# Shaping a minibinder against a bacterial PIN domain

The target is a PIN domain-containing protein from bacteria.

Target sequence: MVFIDSNILIYTYSKTEPEKKAKVLSLFETENISLSTQVINEFIWIMNRKFDVDMDSLLIISNNFFELFDVSLVSRATIHMAIGLSQKLKYSYWDSLILSSALEKRCNILYTEDMQHGQIIENNLKIINPFV

Starting binder, 81 residues: NLEEEEEELQRAARRVKARITRIQADLVLDKGGDYVDGGADEGDEEPMSPEEREAAEAELESLMREFRSLKEQRREVRARQ

A model of the two together, with the target as the first chain:
Amino acid sequence: MVFIDSNILIYTYSKTEPEKKAKVLSLFETENISLSTQVINEFIWIMNRKFDVDMDSLLIISNNFFELFDVSLVSRATIHMAIGLSQKLKYSYWDSLILSSALEKRCNILYTEDMQHGQIIENNLKIINPFV
Amino acid sequence: NLEEEEEELQRAARRVKARITRIQADLVLDKGGDYVDGGADEGDEEPMSPEEREAAEAELESLMREFRSLKEQRREVRARQ
Repeated sequence: MVFIDSNILIYTYSKTEPEKKAKVLSLFETENISLSTQVINEFIWIMNRKFDVDMDSLLIISNNFFELFDVSLVSRATIHMAIGLSQKLKYSYWDSLILSSALEKRCNILYTEDMQHGQIIENNLKIINPFV
Repeated sequence: NLEEEEEELQRAARRVKARITRIQADLVLDKGGDYVDGGADEGDEEPMSPEEREAAEAELESLMREFRSLKEQRREVRARQ
């Protein structure tokens, strides 16, 4: 099982990065994708603010994400682990919350552009930039 | 056997998921007729015709039904194991 961050998900909506879009769609065909409600929230905010996608569309899109993917909730336990990871690993809180969700789902891989490619978190979770 | 059946259903569901994602993105990016960065240049991509948009919306609905059906079939196969 693999976890993706919001930026990876957003590439499926790219007009300017067709090769990255194709790579992410290929991952959707070959991998069991997990994400969290944080990822969905970040997607909604970015698509609305940066790309001017209206809220009616985002309601439909987000409902489809809940059907298409294994979506975990950010809980008190998720938040507490993220705080600990942020202190231990010196990542930002928001990155640590992504890591916490991926670890809770027992994912082996986190796909992201924003963390160090090849790093192994807590001996279980490998960070992969899918574009390198 | 049941293991092979489950794997085939899972592969089919992943293919349908990828198609749904592509069509949903196409519909969203077409809706305003604007470019991502708010650029004034219209030359990059033509909007869908009303007929093309309606066909894409119908295909998206059909694929969502297919995806739900594949998930249910996978649950039934797993329940027999």

The site was mostly helical. The binder's first helix lay across the target's hydrophobic Tyr13, Leu25, Phe28, Ile61 and Leu68, with charged residues such as Lys21, Glu29 and Asp54 nearby. Its second helix met the target's Asn64, Glu67 and Leu68.

All structures and changes in binding described here were computed, not measured. Each trial altered the baseline, the best design up to that point.

## Trial 1: A18T and F67L

With A18T and F67L, the binder was predicted to bind more weakly than the baseline. Its branched Thr18 rested on the target's Leu25 instead of Glu29, while its Leu67 still reached the target's Leu68. Binder Asp26 also lost its salt bridge to target Lys21. Neither change was kept.

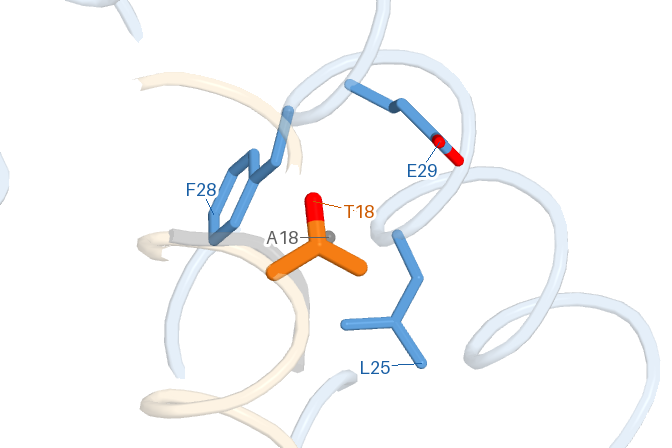
A18T beside target Leu25, Phe28 and Glu29, with the old side chain gray, the new one orange and the target's residues blue. Here and below, any dashes link polar atoms that lie close in one sampled model; the discussion ignores those that don't recur across predictions.

## Trial 2: T21V and A25W

T21V with A25W gave a much lower predicted affinity. Binder Val21 kept threonine's contacts with target Thr12, Leu25 and Phe28. The far larger Trp25 touched the target's Thr12 as well as Tyr13, and binder Gln24 lost its hydrogen bond to Tyr13, perhaps through crowding. The baseline stood.

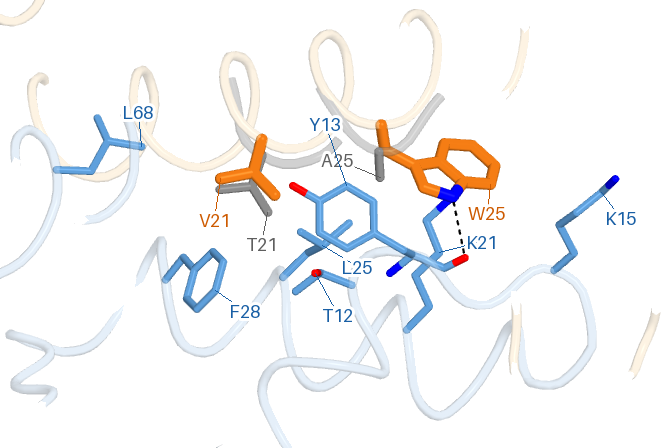
T21V and A25W near target Thr12, Tyr13, Leu25 and Phe28.

## Trial 3: I20L and Q24F

The design carrying I20L and Q24F was predicted to bind far more weakly and was discarded. Binder Ile20 had rested on target Leu68, and binder Gln24 had hydrogen-bonded to target Tyr13 and Asn64. Phenylalanine cannot make those bonds, but no reliable pose emerged to show what happened.

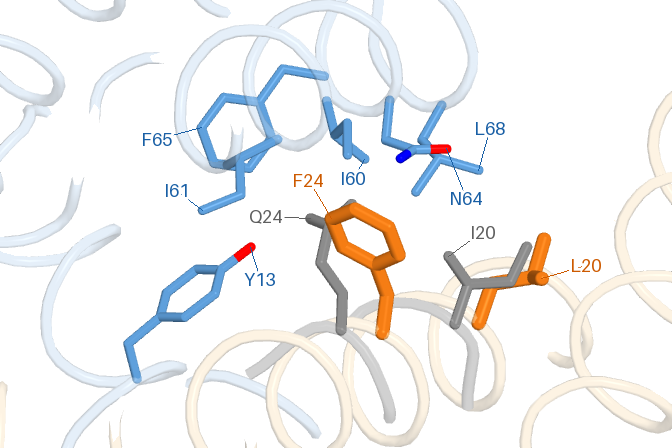
Q24F and I20L with target Tyr13, Ile61, Asn64 and Leu68.

## Trial 4: V28I, K31L and M64F

Predicted affinity fell sharply with V28I, K31L and M64F. Binder Ile28 kept valine's partners, and binder Phe64 added contact with target Leu68. Leucine at binder position 31 gave up lysine's salt bridge to target Asp54 and hydrogen bond to Ser57. The cost could not be assigned to one change, and all were dropped.

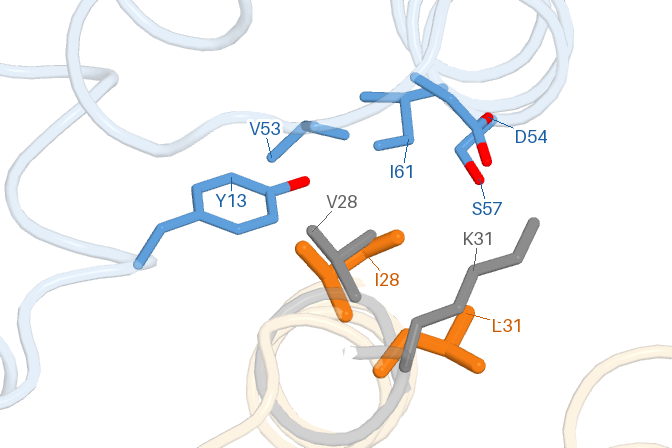
V28I and K31L facing target Tyr13, Val53, Asp54, Ser57 and Ile61.

## Trial 5: L29I and R68Y

L29I and R68Y also left predicted affinity far below the baseline's. Binder Ile29 kept target Lys15 but lost Tyr13, which leucine's shape may reach more easily. Binder Tyr68 replaced a salt bridge to target Glu67 with a hydrogen bond and packing. The pair was set aside.

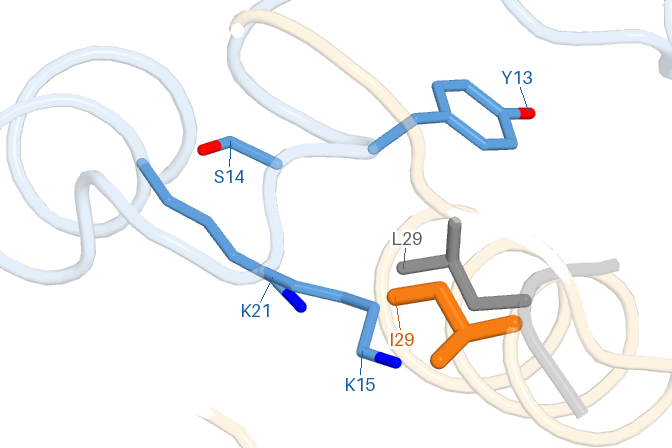
L29I next to target Tyr13 and Lys15.

## Trial 6: R22E, V28S and K31D

Together, R22E, V28S and K31D left predicted affinity about the same. Binder Glu22 still lay against target Leu25, but Ser28 only grazed the target's Tyr13, Val53 and Ile61, and binder Asp31 could not pair with target Asp54. The lost packing and salt bridge therefore seemed dispensable, at least in this combination. The baseline remained.

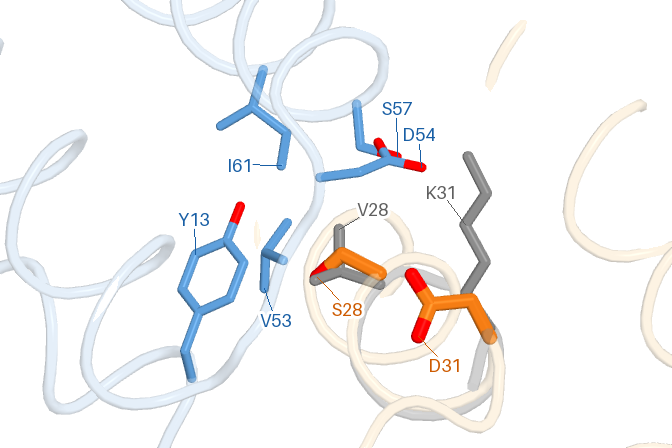
V28S and K31D with target Tyr13, Val53, Asp54 and Ile61.

## Trial 7: R22Y and M64W

The binder with R22Y and M64W was predicted to bind more tightly. Its Tyr22 lay on the target's Lys21 as well as Leu25, and its Trp64 covered the target's Leu68 in addition to Asn64 and Glu67. The broad rings plausibly buried more surface, outweighing binder Gln24's lost contacts with target Tyr13 and Ile61. This became the baseline.

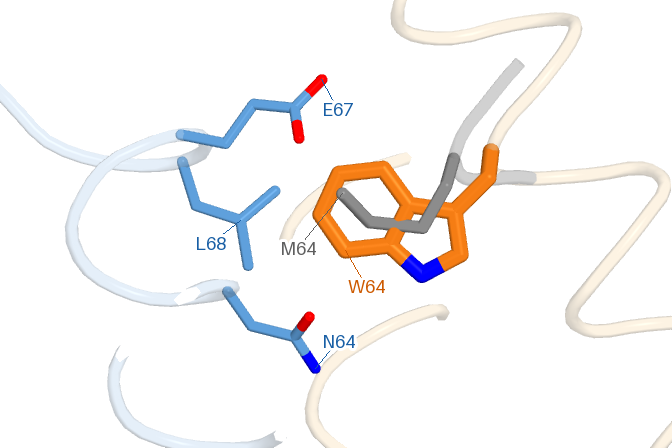
M64W against target Asn64, Glu67 and Leu68.

## Trial 8: V28Y and L29Q

Predicted affinity was lower with V28Y and L29Q. Binder Tyr28 left the target's Tyr13 and Val53 to sit on Ile60 and Ile61, while binder Gln29 kept target Tyr13 but lost Lys15. The whole pose shifted, possibly to accommodate the ring. Neither change was retained.

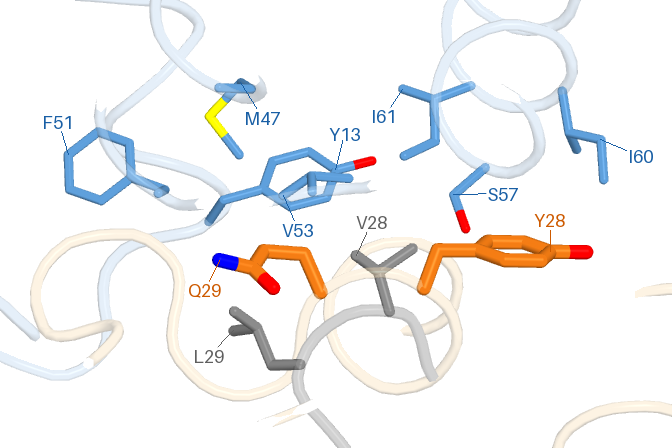
V28Y and L29Q among target Tyr13, Val53, Ile60 and Ile61.

## Trial 9: L29S and G39L

L29S with G39L was predicted to weaken binding, so the baseline held. The binder's short, polar Ser29 touched target Lys15 but no longer Tyr13. Its loop position 39 had no lasting target contact before or after, making the lost leucine packing the likelier cause, though a stiffer loop might also have mattered.

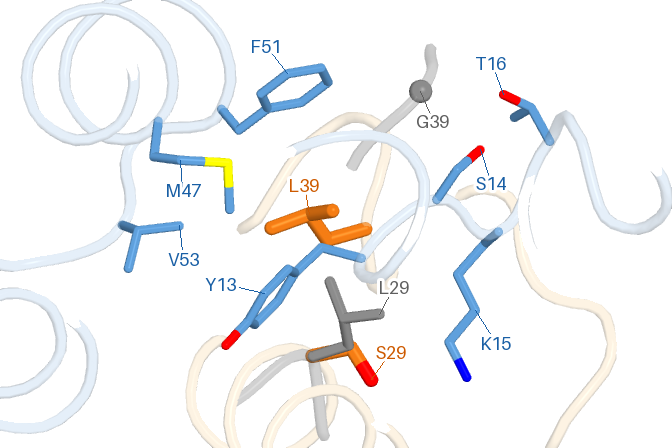
L29S and G39L with target Tyr13, Lys15 and Phe51.

## Trial 10: T21V and V36A

Predicted affinity rose with T21V and V36A, and both were carried forward. Binder position 36 made no stable target contact in either this design or its baseline. Binder Val21 met the same target residues as threonine: Thr12, Leu25 and Phe28. Swapping a hydroxyl for a methyl probably suited this largely nonpolar patch. In hindsight, A25W was the likelier liability in trial 2.

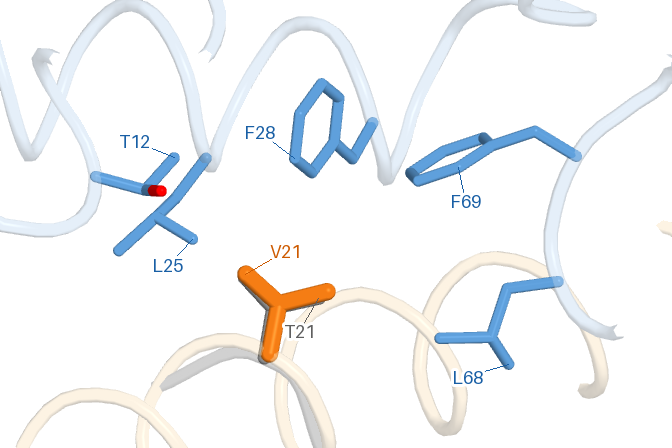
T21V beside target Thr12, Leu25 and Phe28.

## Trial 11: R14A, A18Q and F67S

Much weaker binding was predicted for R14A, A18Q and F67S, which were dropped. Binder Arg14 had lain along target Glu29 to Glu31, hydrogen-bonding to Asn32 and the Glu29 backbone. Binder Ala18 had touched target Glu29, and binder Phe67 the target's Glu67 and Leu68. Shortening Arg14 and Phe67 may have removed two supports, but the model could not place the binder with confidence.

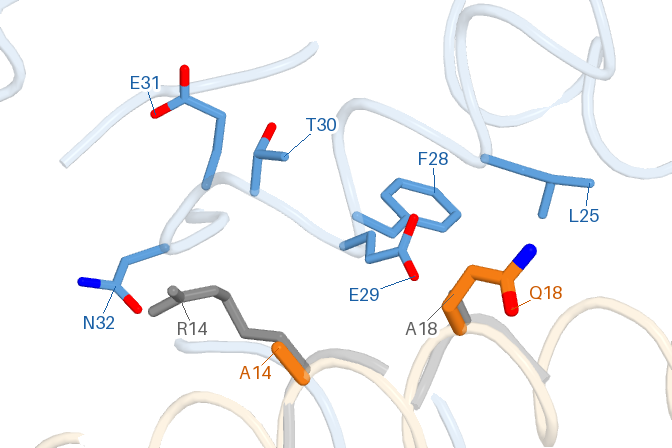
R14A and A18Q near target Glu29, Thr30, Glu31 and Asn32.

## Trial 12: Q10H, I20L and W64G

Q10H, I20L and W64G brought a large drop in predicted affinity. Binder His10 lost glutamine's hydrogen bond to target Asn32, while binder Leu20 still touched target Leu68. Glycine at binder position 64 erased all of tryptophan's packing and may also have loosened the second helix. The baseline was unchanged.

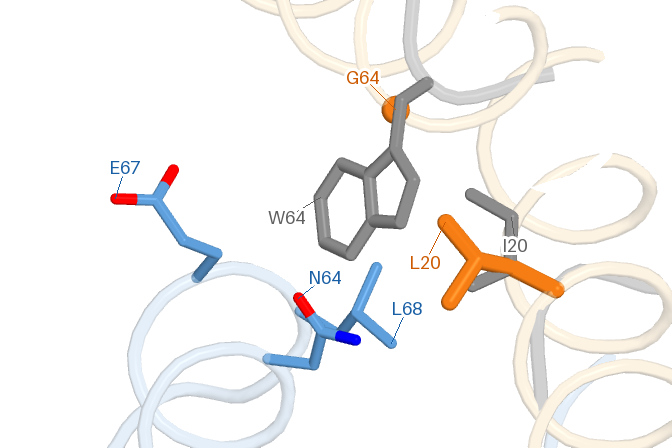
W64G and I20L with target Asn64, Glu67 and Leu68.

## Trial 13: I20G and D26P

With I20G and D26P, the binder was predicted to bind far more weakly. Its Gly20 lost the target's Leu68, and its Pro26 lost aspartate's faint contact with target Lys21. Glycine and proline both tend to destabilize helices, which could explain why binder Gln24 and Lys31 also lost polar bonds to the target. Both changes were discarded.

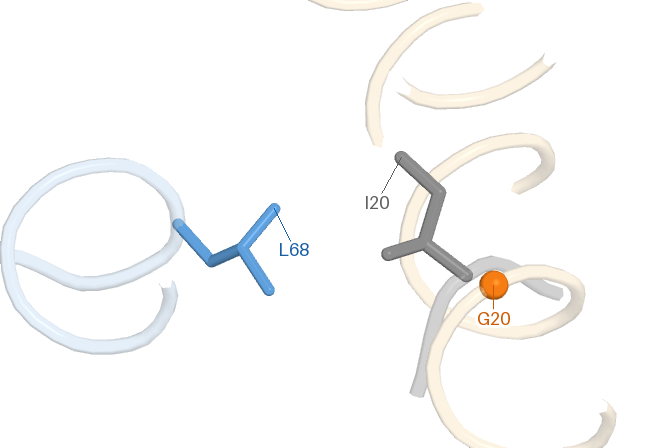
I20G opposite target Leu68.

## Trial 14: D37E and D41K

D37E and D41K made little difference to predicted affinity and were not adopted. Binder position 37 had no persistent target contact. Binder Asp41 had touched target Lys15, so Lys41 brought two positive charges together, apparently at little cost in this loop.

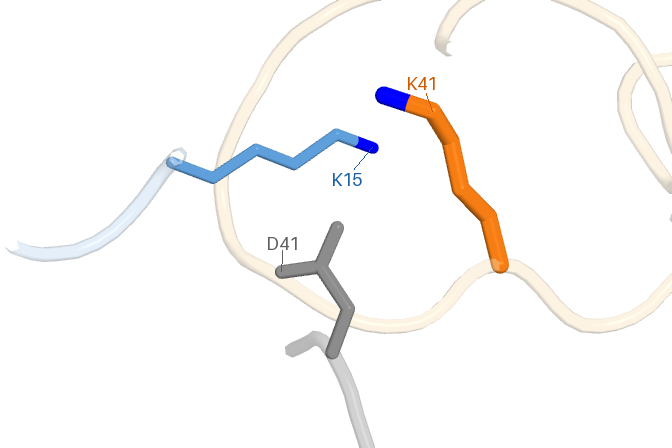
D41K near target Lys15, with the old binder laid onto the new pose.

## Trial 15: E7A and D37E

Predicted affinity was essentially unchanged by E7A and D37E. Neither binder position engaged the target steadily before or after, which fits the flat result. The baseline stayed.

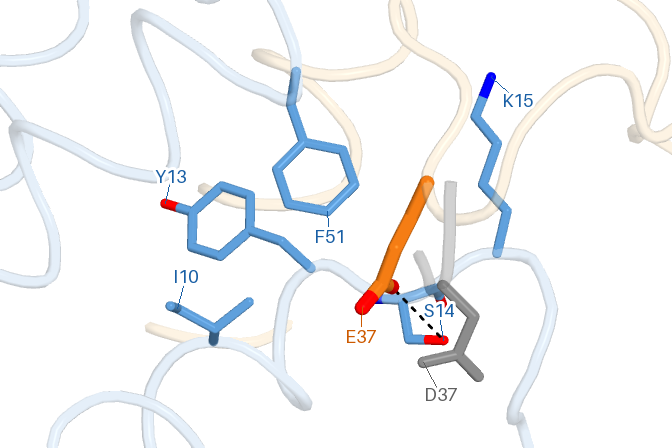
D37E with target Tyr13, Lys15 and Phe51, the old binder laid onto the new pose.

## Trial 16: K17R, A18P and F67R

The combination of K17R, A18P and F67R lowered predicted affinity and was not kept. Binder Arg17 added hydrogen bonds to the target backbone at Phe28 and Glu31, Pro18 gained the target's Leu25 and Phe28, and binder Arg67 bonded to the target's Glu67 backbone. However, binder Arg14 lost packing and binder Arg68 lost its salt bridge. Strain from a proline within the helix may have outweighed the new contacts.

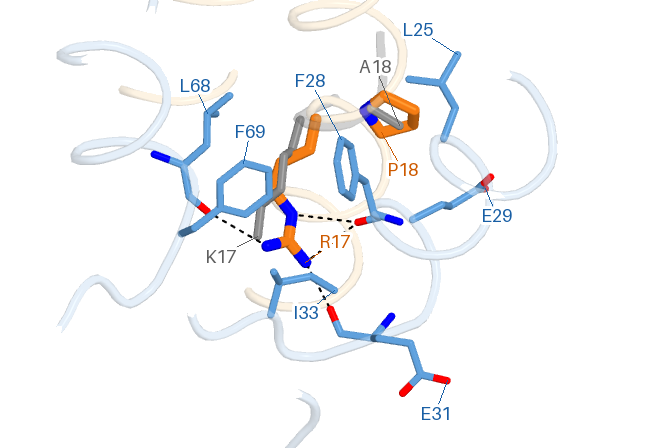
K17R and A18P among target Leu25, Phe28, Glu31 and Leu68.

## Trial 17: R14L, K17E and I20R

For R14L, K17E and I20R, predicted affinity was far lower, and all were dropped. No dependable pose was found, so explanations are tentative. Binder Leu14 could not reproduce arginine's hydrogen bonds, Glu17 could not donate one to the target's Leu68 backbone as lysine had, and binder Arg20 put a charge where isoleucine had packed against that leucine.

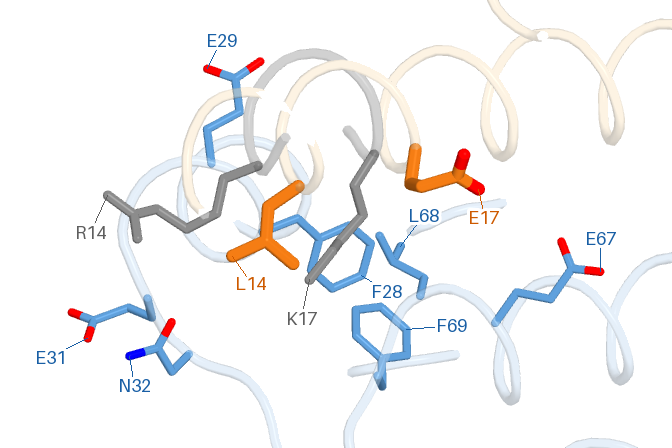
R14L and K17E with target Glu29, Asn32, Leu68 and Phe69.

## Trial 18: A18G, L29R and D34I

A18G, L29R and D34I were predicted to weaken binding greatly. Binder Gly18 only brushed target Phe28 and Glu29. Binder Arg29 lost leucine's packing on target Tyr13 and Lys15 and approached the like-charged Lys21. New contacts from binder Ile34 to target Met47 and Val53 evidently did not compensate, and the baseline stood.

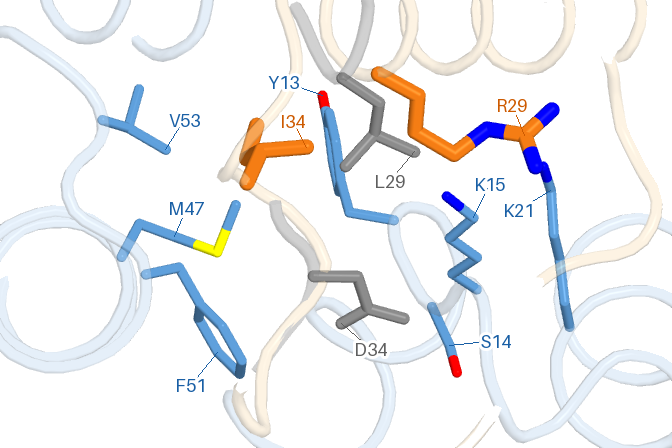
L29R and D34I near target Tyr13, Lys21, Met47 and Val53.

## Trial 19: K17T, Y22K and G32L

With K17T, Y22K and G32L, the design was predicted to bind more tightly and became the baseline. Binder Thr17 stayed on target Leu68 and Phe69 without lysine's hydrogen bond, and binder Lys22 kept only target Leu25. Binder Leu32 reached target Val53, which glycine had not, and binder Asp26 regained its salt bridge to target Lys21. Added hydrophobic contact and a steadier helix were plausible reasons, though no change was tested alone.

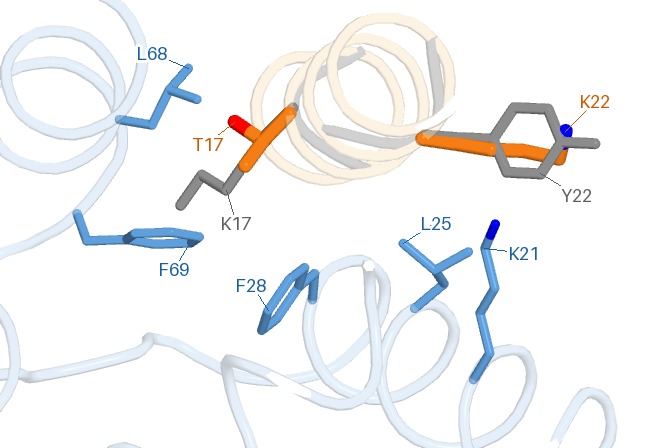
K17T and Y22K with target Lys21, Leu25, Leu68 and Phe69.

## The resulting design

The best design came from trial 19. It differed from the start by K17T, T21V, R22K, G32L, V36A and M64W, had a confidently modelled interface, and was predicted to bind far more tightly.

Final sequence: NLEEEEEELQRAARRVTARIVKIQADLVLDKLGDYADGGADEGDEEPMSPEEREAAEAELESLWREFRSLKEQRREVRARQ

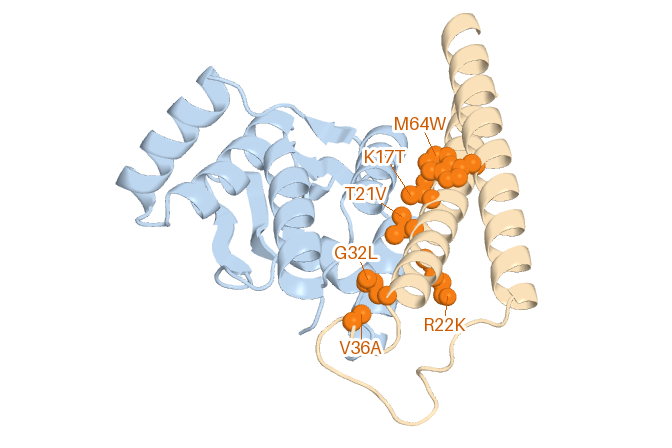
The whole final complex, with the target pale blue, the binder pale orange and side chains that differ from the start as orange spheres.

## What this target wants from a binder

The predictions favored an unbroken first helix with closely fitting nonpolar side chains: the binder's Ile20 on target Leu68, Val21 on Thr12, Leu25 and Phe28, Leu29 on Tyr13 and Lys15, and Leu32 on Val53. Small alanines seemed to suit binder positions 18 and 25. On the second helix, they favored the binder's aromatic Trp64 and Phe67 over target Glu67 and Leu68.

Among polar contacts, the favored designs kept the binder's Arg14 bonded to the target's Glu29 backbone and Asn32, Gln24 bonded to Asn64, and Arg68 paired with Glu67. Binder positions 17 and 22 and the loop tolerated more variety, and the binder's Lys31 salt bridge appeared optional.

The predictions disfavored glycine or proline introduced into the helices, bulky rings at binder positions 24, 25 and 28, and every replacement tried for binder Arg14, Ala18, Ile20, Leu29 or Phe67. Because changes always came in groups, these preferences are inferences, strongest where several trials agreed.